# Shaping a minibinder for SecB, side chain by side chain

The target is the preprotein translocase subunit SecB from Burkholderiales: MEALNVRPKLVSFRATRFHGENPVSTQKAQPLTLELTQTIEVGLAIETEKENQFQAIVKIDFVATAKQADSGEKAAEFTAGYEAKYEYPAGVVEEQVAPLFEQEVYQYMLVSQSFPLAMTHFRRELQSFGVDARMLPLGI

The starting design is a 67-residue minibinder: DEDGEFYDPRTGRWYRWLERRRIPLPGALRQLMPPVINARGRYVQRVVAEILPSGEIVWVPPINDNQ

Co-folded model of the target and the binder:
């Protein structure tokens, strides 16, 4: 209960980087295996001049590797980074917010809002390289 | 540089980090894909899927084989 009393608002979301290579022709039959690795970080930041405005930031990184099923050789590789920023209302103080970042439920509240956005963008980028990633999980 | 500062052009202000942390994969994904920690000590998850000749990706439930 107390962990969710101070909730910031999602105010921005963006890709910070994307790199992809898919030299494999998808017009020929080719059994491939796609491996996805993801890293999620959450952070709390304070405005430096007045120290009375806070942001929560979620960073999500993806690495997807497509490998030939029979040899395990890499056929395609994609990497991406995403950033979601949340702002707290005016008047919130550090003692109200900093302890919440210790709590798993609070961390997941932030990630659950931003992860679908990141995965949606990542899937769209993969589709532009001829990789249909519709079956990758969107939810947390 | 973990304690660095950054500028936000939307607000026109500088911020400094009070804390940053890696978090585990969300619960629903943990049921389907146990987390794997890579050599850098980060919390990572492996998703296994197949790419059909049409380019379609078919989700394959995890089979206890990682790398």

The site is built largely from strands. The binder's second strand pairs, backbone to backbone, with target residues Ile40 to Thr48, while its side chains cover a nonpolar patch around target Ala45 and Ile57. Salt bridges reach target residues including Glu51, Lys85 and Glu87. The binder's later strands meet the target's Leu32–Thr37 stretch and its loop around Asp132.

Structures and outcomes here are all computed, so every statement about binding rests on a prediction, not a measurement. Each step modifies the best design so far and is compared with it.

## The binder's first two strands

Problem: What happens when binder Phe6→Ala, in the first strand, is combined with Arg16→Tyr, in the second?

Solution: Predicted binding is reduced, and the starting design stays. Phe6 originally rests against target Ala45 and Ile57, while Arg16 contacts target Ile46 and Thr48 and forms a salt bridge with Glu51. Losing nonpolar cover or the charge pair could matter, but the variant cannot be placed reliably on the target, so its contacts are unknown.

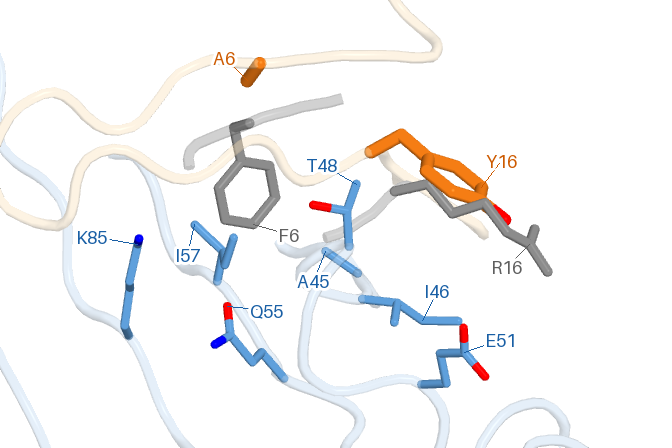
Phe6→Ala and Arg16→Tyr near target Ala45, Glu51 and Ile57, with old side chains gray, new ones orange and target residues blue. The close-ups each come from a single predicted structure, whose polar contacts are dashed; the discussion ignores those that don't recur across predictions.

## Around the target's Leu34 strand and Asp132 loop

Problem: How does the binder fare with Gln31→Phe in its third strand and Arg46→Val in its fourth?

Solution: Predicted affinity rises sharply, and both substitutions carry forward. Gln31 has no consistent partner, whereas Phe31 lies against target Leu136 and makes a backbone hydrogen bond with target Leu34. Val46 gives up arginine's salt bridge to target Glu35 and touches Asp132.

The binder also shifts, and its Leu29 pairs with the backbone of target Leu36. New strand pairing beside a well-placed aromatic ring plausibly explains the gain, though neither substitution is tested alone.

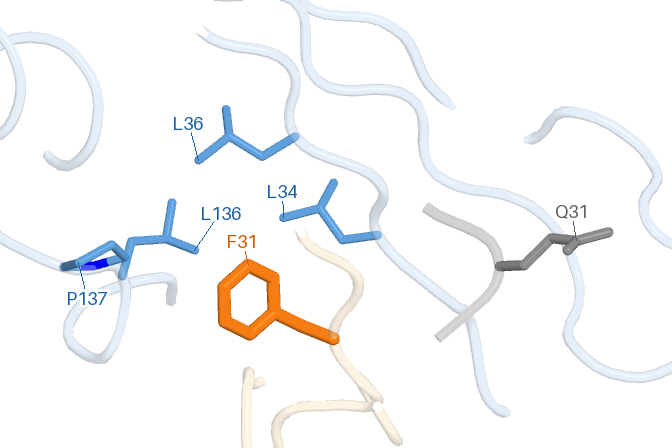
Gln31→Phe near target Leu34, Leu36, Leu136 and Pro137, with the old binder overlaid on the new pose.

Problem: What does Val60→Phe do in a binder loop?

Solution: It is predicted to stabilize the complex and is kept. Both side chains contact target Met135. The broader ring may cover that methionine more fully, a pairing common in proteins.

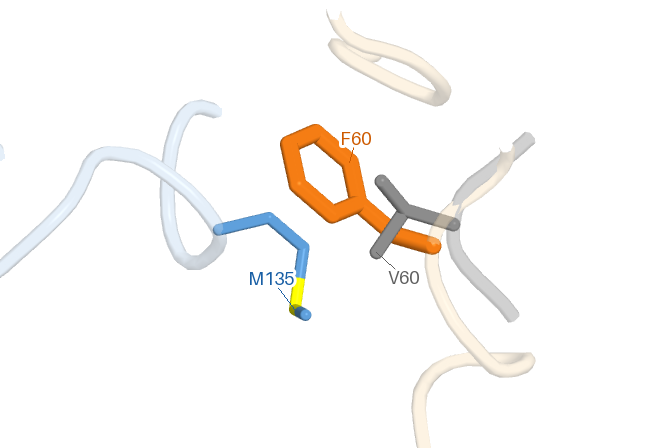
Val60→Phe beside target Met135.

Problem: What follows from Pro34→Leu in the binder's third strand, together with Val46→Arg?

Solution: Predicted binding is improved, and both join the best design so far. Leu34 settles against target Pro31, which the proline only grazes. In the shifted pose, the restored Arg46 forms a salt bridge with target Asp132, although target Arg134 brings a like charge nearby. Binder Gln45 also gains a hydrogen bond to the backbone of target Gln30. Charge pairing, added packing or both could be responsible.

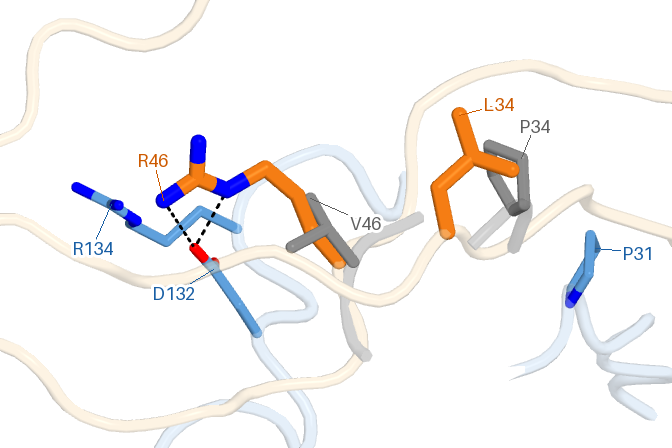
Val46→Arg and Pro34→Leu with target Pro31, Asp132 and Arg134.

Problem: How does the third strand respond to Met33→Tyr?

Solution: Predicted affinity falls, so Met33 stays. Tyrosine keeps methionine's contacts with target Leu32 and Leu34, reaches Val131 and hydrogen-bonds to the Asp132 backbone. However, binder Phe31 loses touch with target Leu36 and Pro137. The rigid ring may win its contacts at its neighbor's expense.

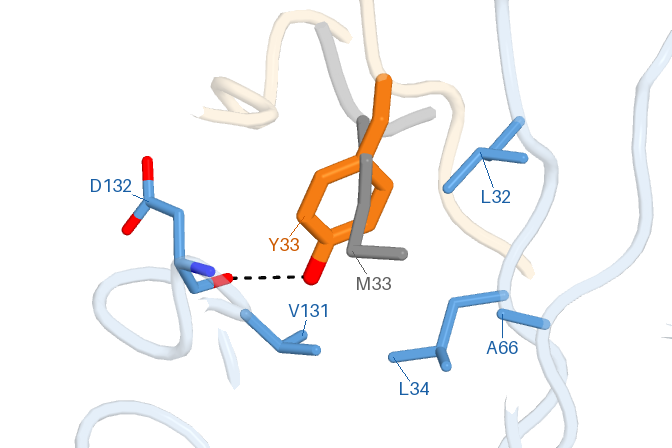
Met33→Tyr among target Leu32, Leu34, Val131 and Asp132.

## Along the binder's second strand

Problem: What is the effect of Arg20→Asn in the second strand, paired with binder Leu34→Val?

Solution: Predicted binding is about the same, and neither is adopted. The shorter side chains only brush target Glu41 and Pro31, respectively, suggesting that the original packing there contributes little.

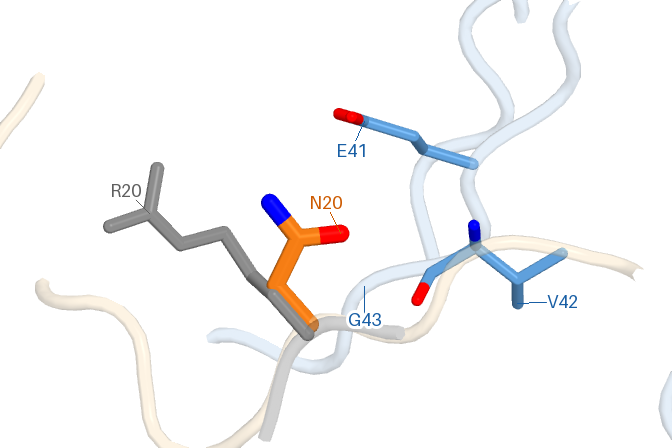
Arg20→Asn beside target Glu41, Val42 and Gly43.

Problem: Does Arg16→Lys make a difference?

Solution: Predicted affinity holds roughly steady, and Arg16 remains. Lysine, also long and positive, preserves the contacts with target Ile46 and Thr48 and the salt bridge to Glu51.

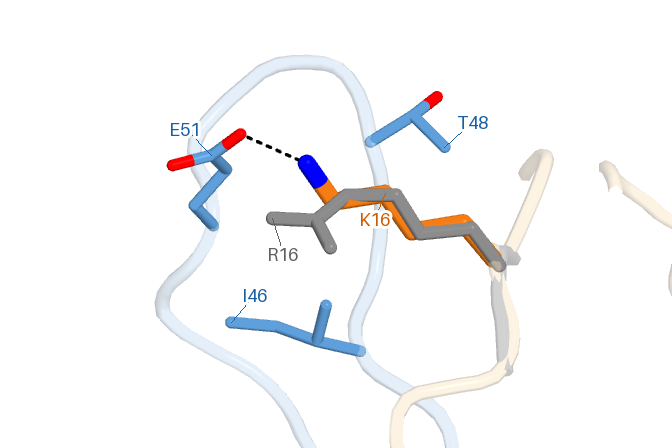
Arg16→Lys with target Ile46, Thr48 and Glu51.

Problem: What about Arg13→Leu, earlier in the same strand?

Solution: The calculation has no clear preference, so Arg13 stays. Leucine still meets target Glu47 but loses the packing and hydrogen bond with Gln53, which therefore seem dispensable.

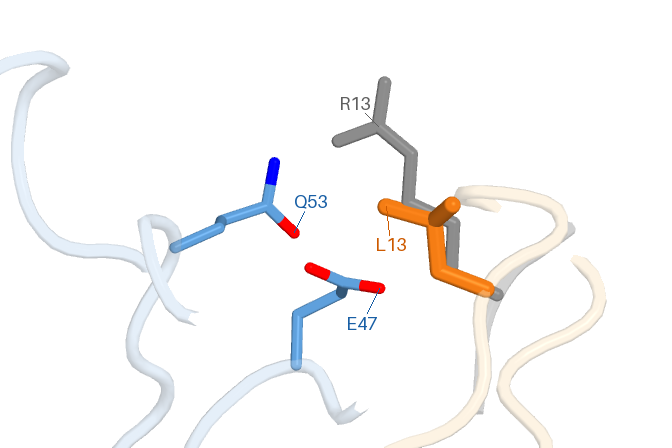
Arg13→Leu near target Glu47 and Gln53.

Problem: How does Glu19→Met, which removes a charge from this strand, play out?

Solution: Predicted binding is essentially unchanged, and Glu19 is retained. Methionine keeps the backbone pairing with target Leu44, removes a negative charge near Glu102 and reaches Ala98 and Phe101. The contacts do not explain why this brings no gain.

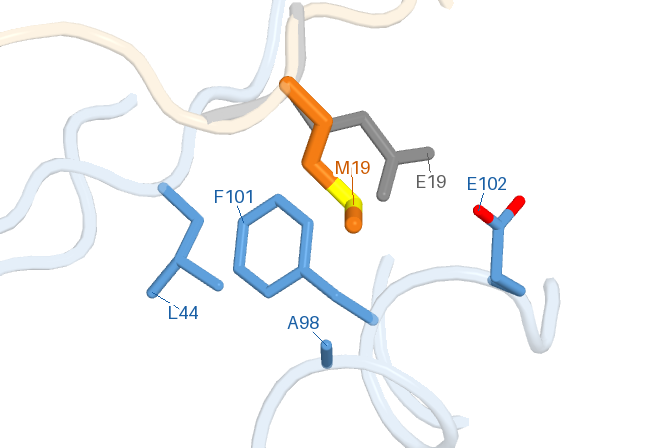
Glu19→Met among target Leu44, Ala98, Phe101 and Glu102.

## Across the charged contacts and nonpolar patches

Problem: What comes of Arg10→Lys in a binder loop and Tyr43→His in the fourth strand?

Solution: Predicted affinity hardly moves, and neither is kept. Lys10 loses arginine's contact with target Val11 and its salt bridge to Glu87, only skimming Ser12. His43 grazes target Thr26, where tyrosine has no lasting partner. Both positions appear peripheral.

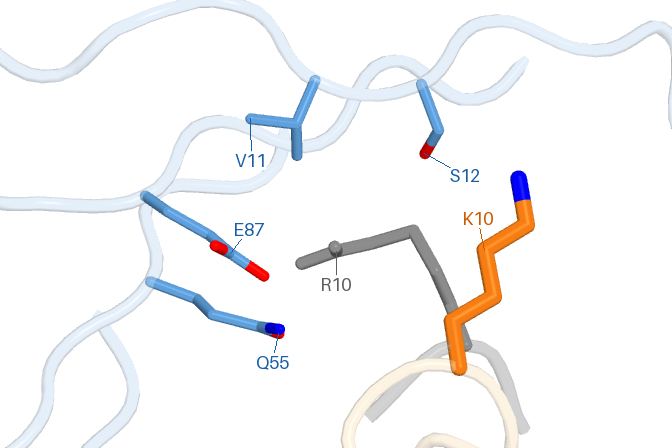
Arg10→Lys near target Val11, Ser12 and Glu87.

Problem: What do binder Leu34→Val and fourth-strand Val47→Ile do together?

Solution: They leave predicted binding about level and are set aside. Val34 lets go of target Pro31. Ile47, branched like valine, preserves the backbone bond to target Asp132 and the packing against Ala133 and Leu136, so there seems to be room for its extra carbon.

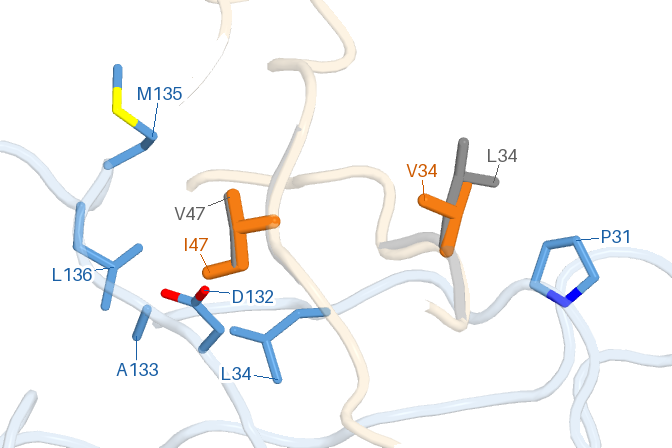
Val47→Ile and Leu34→Val with target Pro31, Asp132, Ala133 and Leu136.

Problem: How does the binder take Arg16→Gly with Tyr43→Leu?

Solution: Predicted binding is much the same, and the best design so far stands. Gly16 loses the side-chain contacts, including the bridge to target Glu51, but keeps its backbone bond with Ile46. Neither residue at binder position 43 holds a contact. The backbone probably matters more than the charge at 16, which hints that the first step suffers from losing Phe6 or introducing Tyr16.

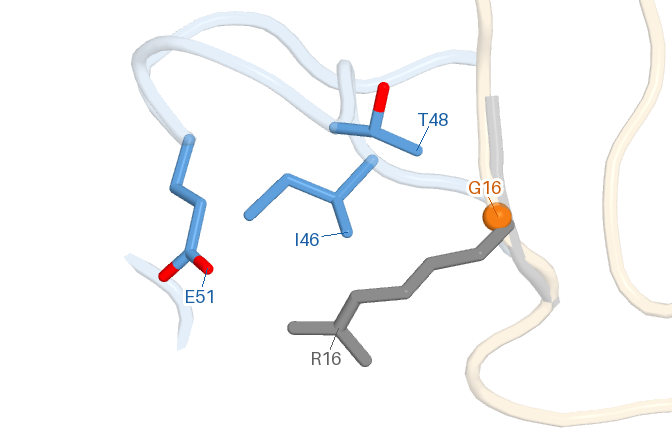
Arg16→Gly beside target Ile46, Thr48 and Glu51.

Problem: Where do Arg10→Leu and Phe31→Tyr lead?

Solution: Predicted affinity is similar, and neither carries forward. Tyr31 reproduces phenylalanine's contacts with target Leu36, Leu136 and Pro137, suggesting that the shared ring is what counts. Leu10 drops the bridge to target Glu87, again with no evident cost.

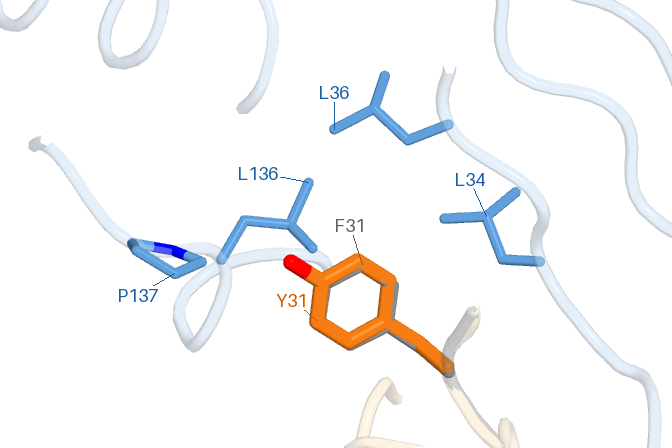
Phe31→Tyr among target Leu34, Leu36, Leu136 and Pro137.

Problem: What happens with Asp8→Gln in the first strand and Arg46→Asn in the fourth?

Solution: The pair is strongly disfavored by the calculation and is dropped. Hydrogen bonds replace two salt bridges, from Asp8 to target Lys85 and from Arg46 to target Asp132. Binder Tyr15 also loses its hydrogen bond to target Gln55, and binder Phe31 slips off target Leu36 and Pro137. One or both charge pairs may help seat the binder, but their effects cannot be separated here.

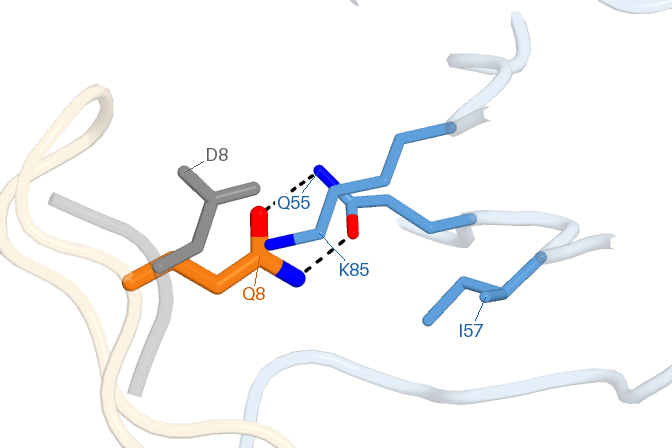
Asp8→Gln near target Gln55, Ile57 and Lys85.

Problem: What does Met33→Tyr do when accompanied by Arg10→Trp?

Solution: The combination is predicted to destabilize the complex and is not kept. Trp10 leaves target Val11 and Glu87 without finding a regular partner. Tyr33 again reaches target Val131 and Asp132 while binder Phe31 loses packing, and binder Val47 now loses its backbone bond to Asp132. Tyrosine is the likelier cause, since it is also disfavored alone.

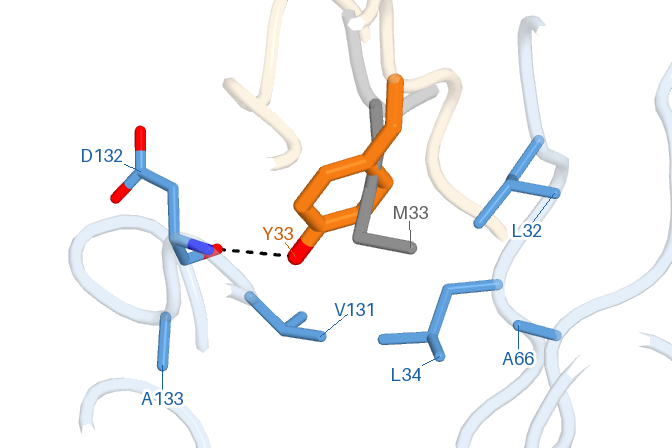
Met33→Tyr with target Leu32, Leu34, Val131, Asp132 and Ala133.

Problem: What results from Arg20→Lys plus Asp65→Ile in the binder's tail?

Solution: Predicted binding is effectively unchanged, so neither is adopted. Lys20 leaves target Glu41 and just skims Val42 and Gly43. Ile65 loses both a salt bridge to target Arg134 and a like-charge approach to Asp132, effects that may cancel.

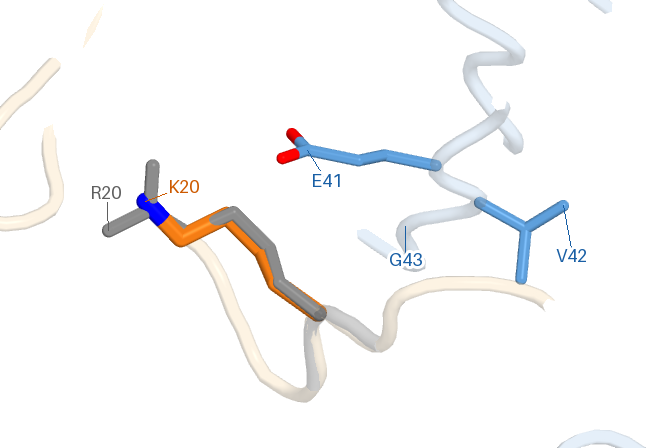
Arg20→Lys beside target Glu41, Val42 and Gly43.

## The whole interface

The best design overall carries Gln31→Phe, Pro34→Leu and Val60→Phe, with Arg46 restored: DEDGEFYDPRTGRWYRWLERRRIPLPGALRFLMLPVINARGRYVQRVVAEILPSGEIVWFPPINDNQ

Its predicted binding is far better than that of the start, and its interface is modelled with confidence.

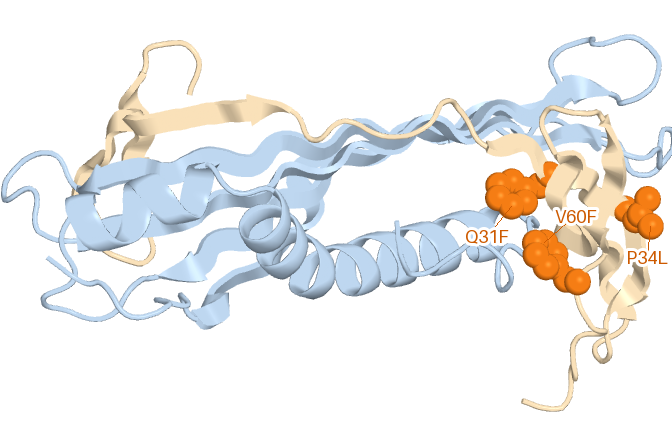
The whole final complex, with the target pale blue, the binder pale orange and side chains that differ from the start as orange spheres.

The predictions favor a binder that pairs its backbone with three parts of SecB: Ile40–Thr48, Leu32–Leu36 and the Asp132 loop. On that frame, they favor an aromatic ring at binder position 31 against target Leu36, Leu136 and Pro137, phenylalanine at 60 against target Met135, methionine at 33, and valine or isoleucine at 47. An acid at 8 and arginine at 46 complement target Lys85 and Asp132, though the evidence comes from paired substitutions.

Binder positions 10, 13, 19, 20, 43 and 65 tolerate some change, as does 34 between leucine and valine, and 16 accepts lysine or glycine. The calculations argue against tyrosine at 33 despite its extra contacts, against neutralizing 8 and 46 together, and against combining alanine at 6 with tyrosine at 16.